# Side-chain swaps in a minibinder against a fibronectin type-III domain-containing protein

A surface that mixes aromatic rings with acidic and small polar side chains poses a double problem: a binder has to shield the rings from water while giving new partners to any polar groups it buries. The target here, a fibronectin type-III domain-containing protein from Candidatus Nealsonbacteria, presented such a surface.

Target sequence, possibly a single domain of the protein: MVAGVEPYEVIVWQEEESDGYEDGDDYYVEYEYRALSSERFSSLENAEWYVFFEADGTGNGATISKDGEVIWTFGSTPFPAL

Starting design, a helical minibinder of 64 residues: SPEERVRIFAEKLKRLIRLLKARGVSKREIREIIKAIFKELRRKEGLSSDSIAQILYRLKDLMQ

Predicted structure:
Amino acid sequence: MVAGVEPYEVIVWQEEESDGYEDGDDYYVEYEYRALSSERFSSLENAEWYVFFEADGTGNGATISKDGEVIWTFGSTPFPAL
Amino acid sequence: SPEERVRIFAEKLKRLIRLLKARGVSKREIREIIKAIFKELRRKEGLSSDSIAQILYRLKDLMQ
């Protein structure tokens, strides 16, 4: 782990809709997420610029983690919005 | 120096983006070309992700 030098990790996520399921009269859609890339950065500002360039306008999401903990989300990811 | 490399690559990419825009290449295609170039810069030149982010910052107005 390179947390001391590059503590920020950006993962770009692709959301895929899988087959849904029914529960009573309701229909539920399930989502799966695939990590497309992972890059590390020494600063949050650099990680944020990377997210906006790589994910904005693409339909993909992104997370920024610091020392293994997700601290920021963009778009659709497997993590709750932060 | 890493700072000087960022500046040099940013200037070269600015010239490329202006040329592509003049030739009618779409914003989407330009973004894909730039992404491909960064992949090669990482692999062949050992350019760090931090350096790439700094280059992107310098390109942001042209990539609008």

All structures and binding outcomes described here were computed, not measured. In each round, a script applied one or more swaps to the incumbent, the best design up to that point.

## Round 1: K27R

The starting design had no reliable placement on the target, so Lys27, in binder helix 2, had no assignable contacts. Predicted binding after K27R was on par with that of the incumbent. Exchanging one positive side chain for another left the placement unresolved, and the swap was not kept.

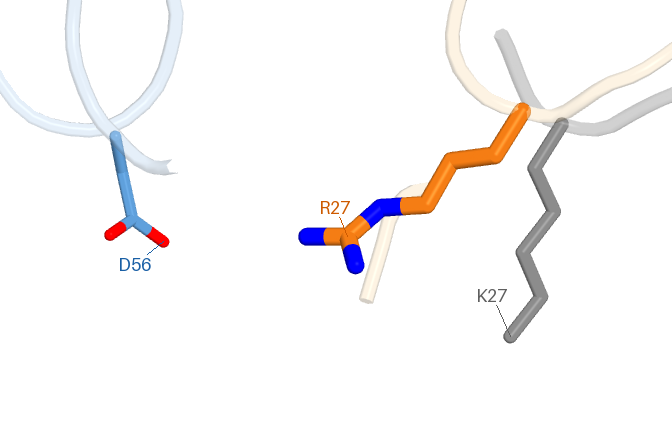
K27R near target Asp56, with the old side chain in gray, the new one in orange and target residues in blue. Only one of the repeated predictions is pictured each time, with dashes for its possible hydrogen bonds; some don't hold up in repeat predictions, and the text doesn't count them.

## Round 2: M63F

Met63, near the end of binder helix 3, likewise had no defined partner. Carrying M63F, the design was predicted to bind no differently from the incumbent. The added ring did not settle it on the target, and methionine stayed.

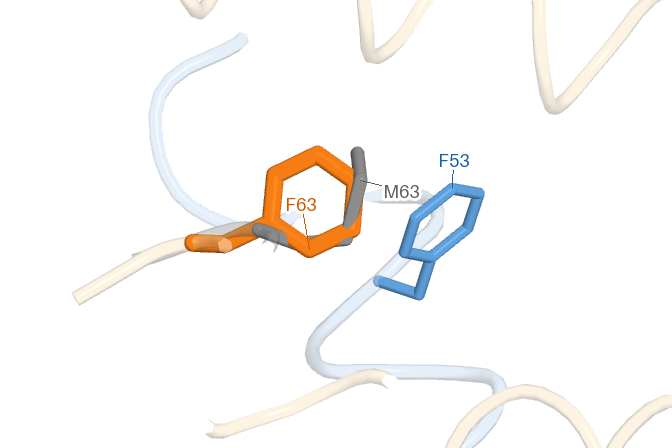
M63F with target Phe53.

## Round 3: L56I

Leu56 in binder helix 3, also without defined contacts, was exchanged for its isomer. Against the incumbent, the L56I variant won on predicted affinity by a large margin and took its place.

The binder now adopted a well-defined position, with Ile56 resting against target Trp49, Tyr50 and Phe53. Isoleucine branches one carbon closer to the backbone than leucine and is similarly hydrophobic, so the gain probably came from a better fit to this aromatic cluster.

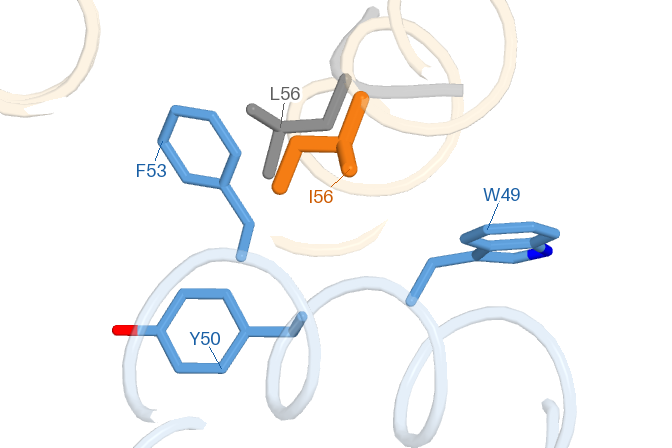
L56I with target Trp49, Tyr50 and Phe53.

## Round 4: K27R

K27R recurred in the new incumbent, where binder Lys27 made no lasting contact with the target. Modelled binding after the swap was level with that of the incumbent. Arg27 found no steady partner either, consistent with a position outside the interface, and lysine was retained.

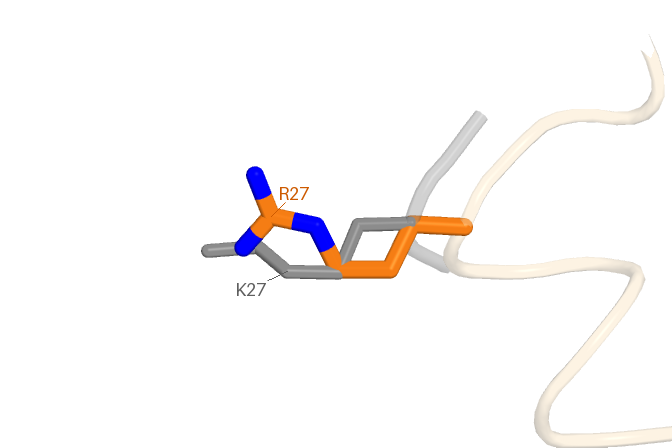
K27R, with no target residue near enough to be drawn.

## Round 5: R31Y

Arg31 in binder helix 2 lay against target Phe53 and hydrogen-bonded to the backbone of target Asp56. Carrying R31Y, the design was expected to be a weaker binder than the incumbent. Tyr31 still met Phe53 but lost the backbone bond, suggesting that a ring could not compensate for the flexible reach of arginine's hydrogen-bond donors. Arg31 stayed.

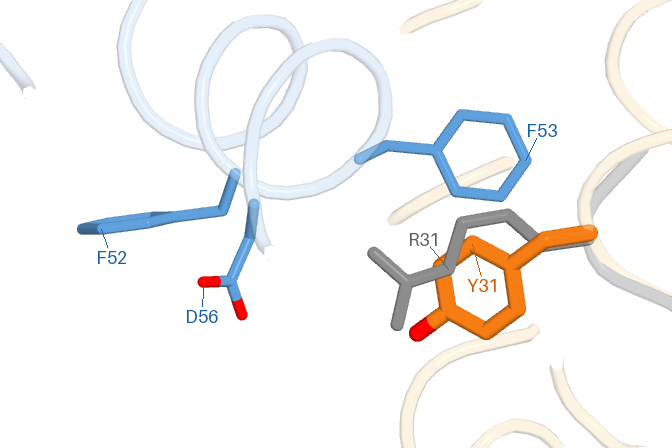
R31Y with target Phe52, Phe53 and Asp56.

## Round 6: R42L/D50M/Q54N

Arg42 in binder helix 2 formed a salt bridge with target Glu39. In helix 3, Asp50 sat against target Phe41 and Ser42 and hydrogen-bonded to Ser42, its backbone and Asn46, although it lay near the like charge of target Glu6. Binder Gln54 also bonded to Asn46.

Against the incumbent, the R42L/D50M/Q54N variant lost heavily on computed affinity and was dropped. It could no longer be placed reliably. Leucine and methionine cannot reproduce those polar interactions, and asparagine has less reach than glutamine, but the effects were not separable.

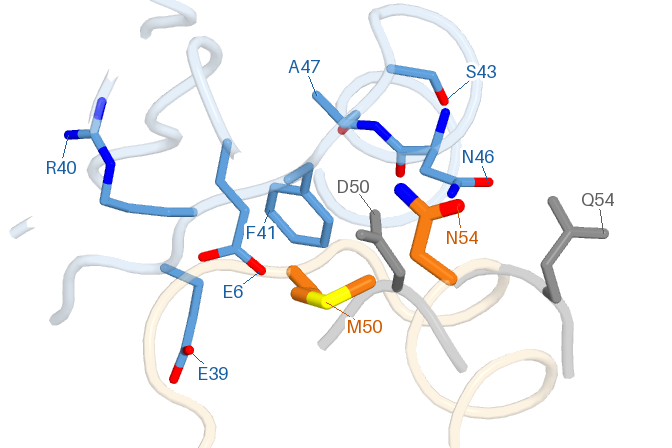
D50M/Q54N laid onto the earlier design's pose, with target residues including Glu6, Phe41, Ser43 and Asn46.

## Round 7: D50L

Binder Asp50, the partner of target Ser42 and Asn46, was next changed alone. Predicted binding after D50L was far worse than that of the incumbent, and the swap was rejected. No dependable binding geometry remained. Any relief from repulsion by target Glu6 was apparently outweighed by the loss of the carboxylate's hydrogen bonds.

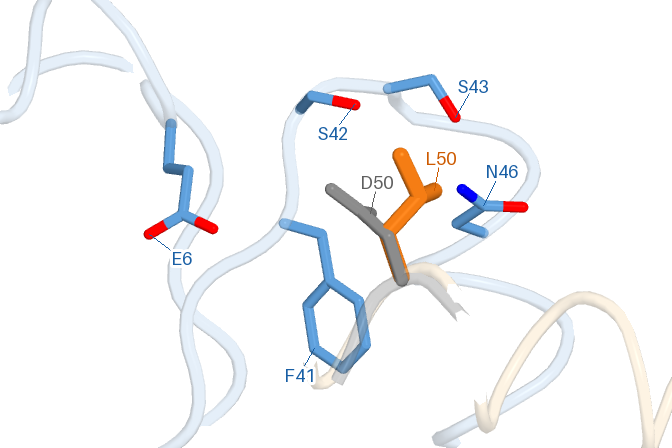
D50L laid onto the earlier design's pose, with target Glu6, Phe41, Ser42, Ser43 and Asn46.

## Round 8: K35N

Lys35 in binder helix 2 ran along target Phe53 and Glu54 and donated a hydrogen bond to the Glu54 backbone. With K35N, the design was modelled as a weaker binder than the incumbent. Asn35 still touched Phe53 and bonded to the Glu54 side chain, but gave up the backbone bond and the packing against Glu54. The shorter residue probably covered this patch less well, and lysine stayed.

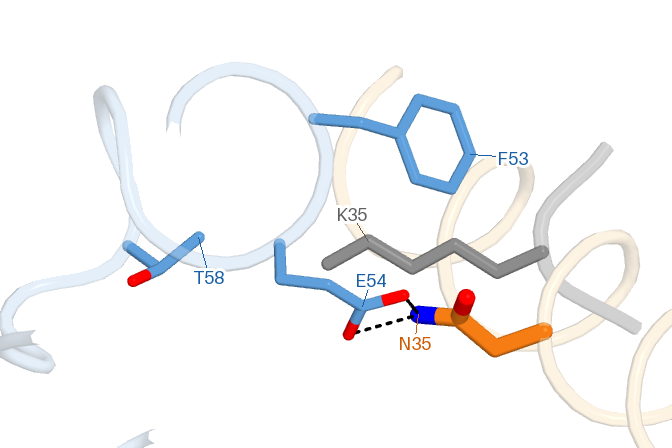
K35N with target Phe53, Glu54 and Thr58.

## Round 9: D50L/A53L/K60A

These swaps all fell in binder helix 3, where Asp50 bonded to target Ser42 and Asn46, Ala53 fitted against Phe41 and Asn46, and Lys60 lay on Trp49. Against the incumbent, the D50L/A53L/K60A variant lost by a wide margin on predicted affinity and was discarded.

Its position on the target was uncertain. Leucine may have crowded the space Ala53 occupied, and Ala60 may have fallen short of Trp49. However, D50L had produced a large loss alone, so neither companion could be judged.

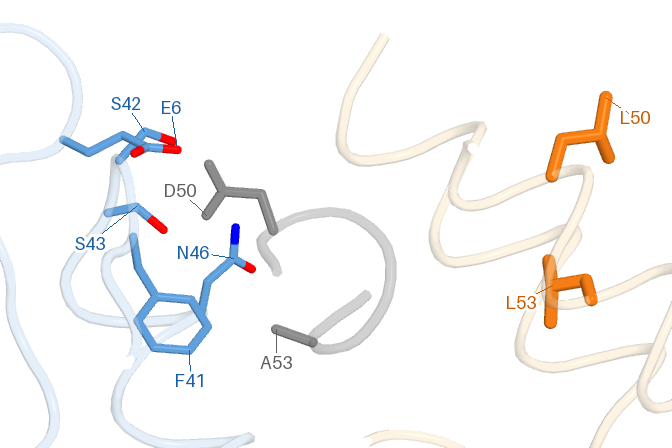
D50L/A53L laid onto the earlier design's pose, with target Glu6, Phe41, Ser42, Ser43 and Asn46.

## Round 10: I56M

Binder Ile56 contacted target Trp49, Tyr50 and Phe53. Computed binding after I56M was far poorer than that of the incumbent. Met56 kept Tyr50 and Phe53 but no longer engaged Trp49. Together with the original leucine, this suggested that the cluster needed isoleucine's compact, branched shape as well as its hydrophobicity. Ile56 was retained.

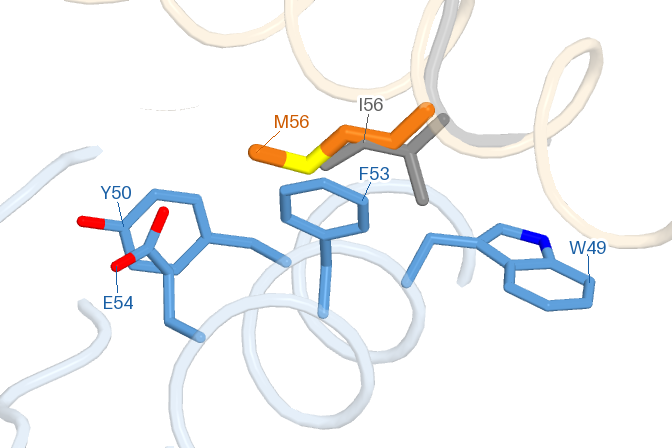
I56M with target Trp49, Tyr50, Phe53 and Glu54.

## Round 11: K60E

This swap reversed the charge of binder Lys60, which rested on target Trp49. Carrying K60E, the design was predicted to be a much weaker binder than the incumbent and was set aside. It had no well-defined placement. Lysine offers a tryptophan ring a long hydrocarbon stem and a positive charge, whereas the shorter, negative glutamate probably suited neither the ring nor this acidic target.

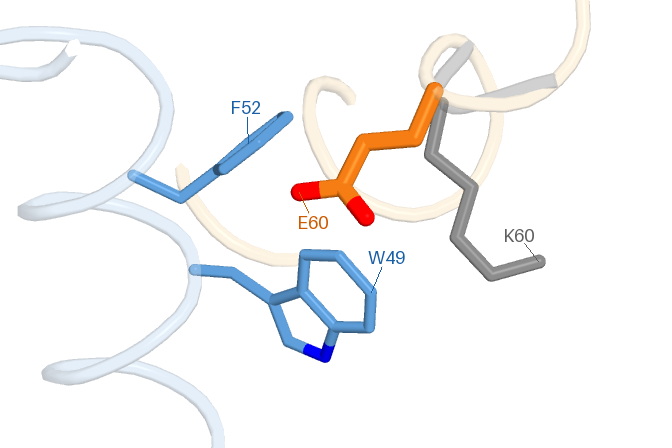
K60E laid onto the earlier design's pose, with target Trp49 and Phe52.

## Round 12: S49K

Ser49 in binder helix 3 hydrogen-bonded to target Glu39 and touched Phe41. Against the incumbent, the S49K variant lost badly on modelled affinity and was not kept. No reliable contacts could be assigned. Although lysine might have paired with Glu39, its long side chain may not have fitted where serine had.

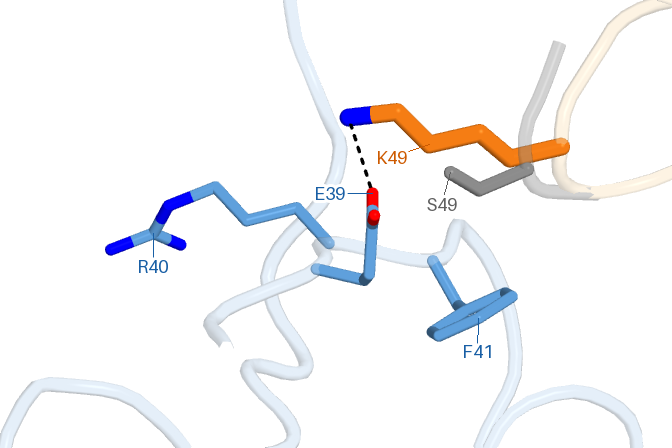
S49K with target Glu39, Arg40 and Phe41.

## Round 13: K35D/F38L/R42E

Along binder helix 2, Lys35 contacted target Phe53 and Glu54, Phe38 leaned on Phe53, and Arg42 paired with Glu39. Predicted binding after K35D/F38L/R42E was far worse than that of the incumbent, which stood.

The variant lacked a settled position. It plausibly suffered from new negative charges facing Glu54 and Glu39 and from the loss of a ring beside Phe53, though no single swap could be blamed.

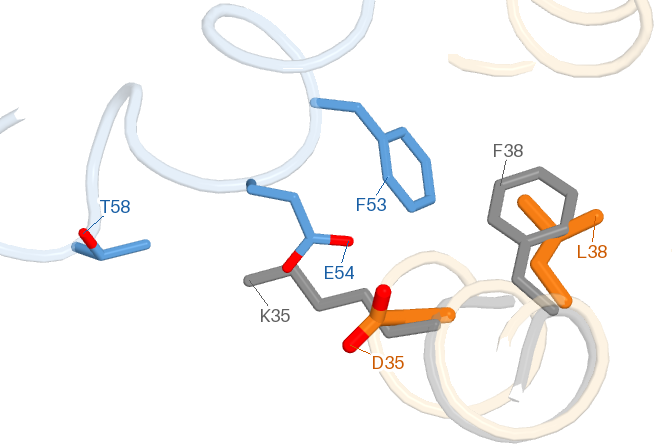
K35D/F38L with target Phe53, Glu54 and Thr58.

## Round 14: S49N

Binder Ser49, in contact with target Glu39 and Phe41, was this time replaced by asparagine. Carrying S49N, the design was predicted to be a stronger binder than the incumbent and succeeded it.

Asn49 preserved serine's interactions, packed against Glu39 as well, and added a hydrogen bond to the backbone of target Arg40. Elsewhere, binder Arg42 lost its salt bridge to Glu39. The short amide probably reached the target strand without the bulk of lysine, gaining enough to cover that loss.

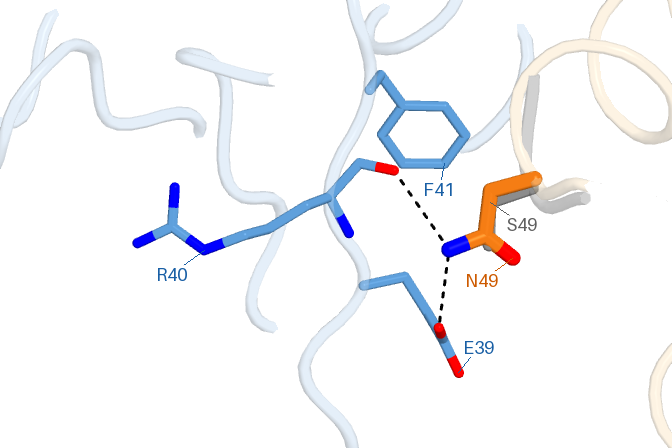
S49N with target Glu39, Arg40 and Phe41.

## Round 15: R31L/I56Y/K60L

Binder Arg31 touched target Phe53 and the backbone of target Asp56, while binder Ile56 sat in the aromatic cluster and Lys60 lay on target Trp49. Against the incumbent, the R31L/I56Y/K60L variant lost heavily on expected affinity and was rejected.

Its binding geometry was unresolved. Tyrosine may have been too large for the shape-sensitive position 56, but the leucines also removed positive charges and hydrogen-bond donors, so the cause remained open.

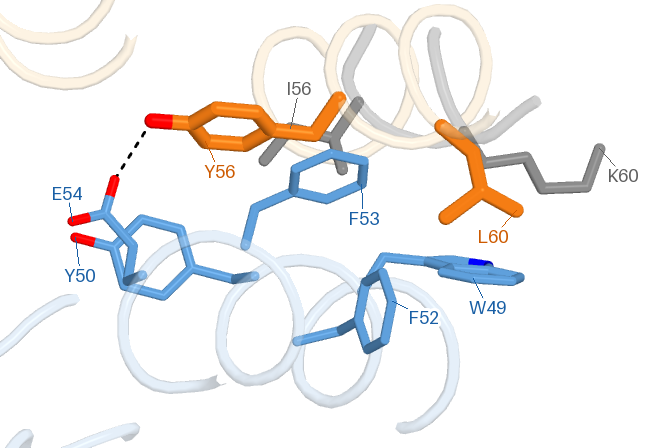
I56Y/K60L with target Trp49, Tyr50, Phe52, Phe53 and Glu54.

## Round 16: K35R

Binder Lys35 still lay along target Phe53 and Glu54 and bonded to the latter's backbone. Computed binding after K35R was on par with that of the incumbent, so lysine stayed. Arg35 covered the same residues and moved the hydrogen bond to the Phe53 backbone. Either long, positive side chain seemed able to span a patch that asparagine had covered only partly.

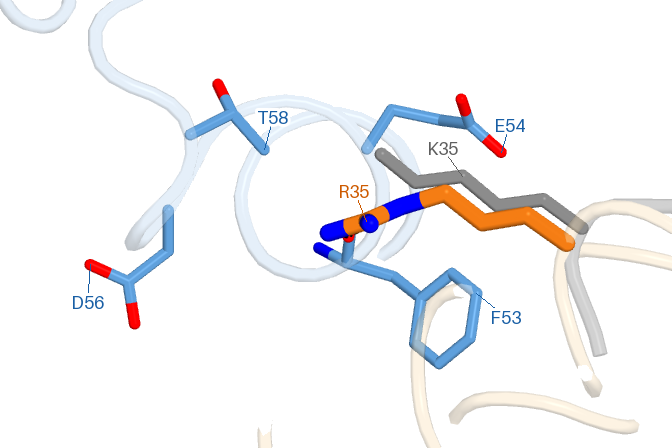
K35R with target Phe53, Glu54, Asp56 and Thr58.

## Round 17: D50E

Binder Asp50, set against target Phe41 and bonded to Ser42 and Asn46, was lengthened by one methylene group. With D50E, the design was modelled as a far weaker binder than the incumbent and was dropped. It could not be positioned with confidence. Since the charge was unchanged, the hydrogen bonds probably depended on exactly where aspartate held its carboxylate.

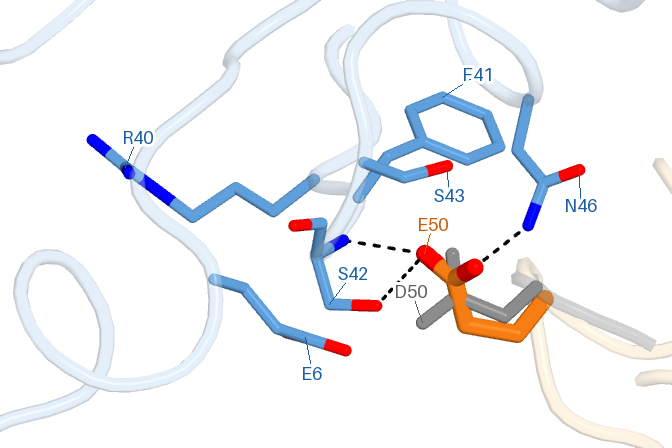
D50E with target Glu6, Arg40, Phe41, Ser42, Ser43 and Asn46.

## Round 18: R42K/K60R/M63L

Arg42 in binder helix 2 now only grazed target Glu39 and Tyr50. In helix 3, Lys60 rested on target Trp49 and Met63 on Phe53. Against the incumbent, the R42K/K60R/M63L variant won on predicted affinity, and all three swaps were kept.

Lys42 restored the salt bridge to Glu39, while Arg60 and Leu63 kept their predecessors' partners. The recovered ion pair, arginine's flat cationic group near tryptophan and leucine's lower flexibility could each have helped, but none was tested alone.

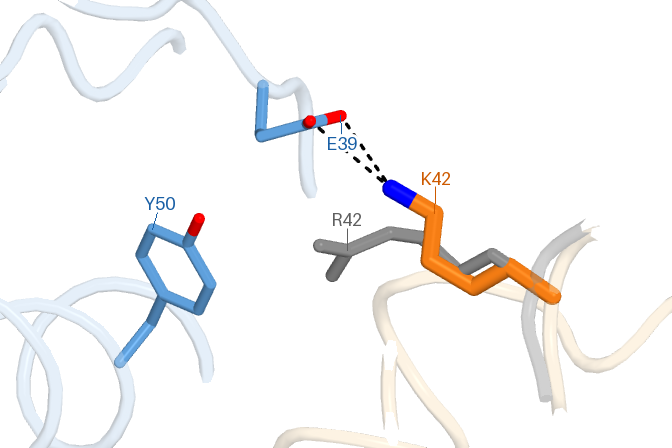
R42K with target Glu39 and Tyr50.

## The resulting design: R42K/S49N/L56I/K60R/M63L

The best design overall came from round 18: SPEERVRIFAEKLKRLIRLLKARGVSKREIREIIKAIFKELKRKEGLSNDSIAQIIYRLRDLLQ

It was predicted to bind far better than the starting design, through a confidently modelled interface formed by helices 2 and 3.

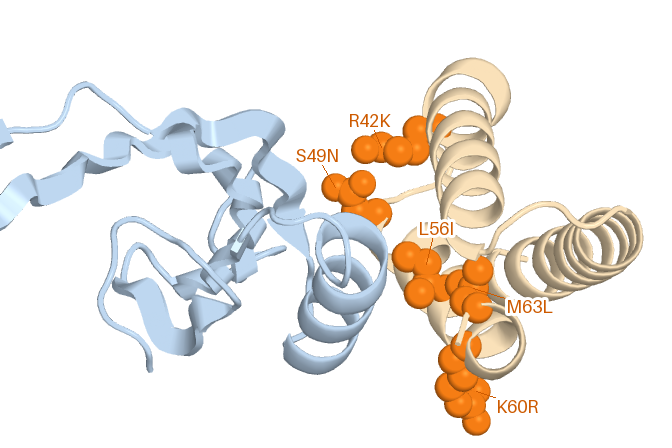
The whole final complex, with the target in pale blue, the binder in pale orange and the side chains that differ from the start as orange spheres.

## What this target wants from a binder

The predictions favored close coverage of target Trp49, Tyr50 and Phe53, centred on isoleucine at binder position 56. Around it, binder Tyr57 and Arg60 covered Trp49, and Ile34, Phe38 and Leu63 met Phe53, although their separate contributions were not established. Long, positive side chains suited the rim. Binder Arg31 and either lysine or arginine at 35 combined packing with hydrogen bonds to the target backbone, Arg31 reaching that of Phe52 in the final model. Binder Lys42 paired with target Glu39.

On the polar side, the predictions favored short hydrogen-bonding residues: asparagine at binder position 49 for target Glu39 and Arg40, and aspartate at 50 for target Ser42 and Asn46, despite nearby Glu6. Binder Ala53 and Gln54 completed that patch.

They disfavored leucine or methionine at binder position 56, leucine or glutamate at 50, lysine at 49, glutamate at 60, tyrosine at 31 and asparagine at 35. At positions 50 and 56 in particular, even a chemically conservative swap carried a large predicted cost, so side-chain shape and length appeared to matter alongside chemical class.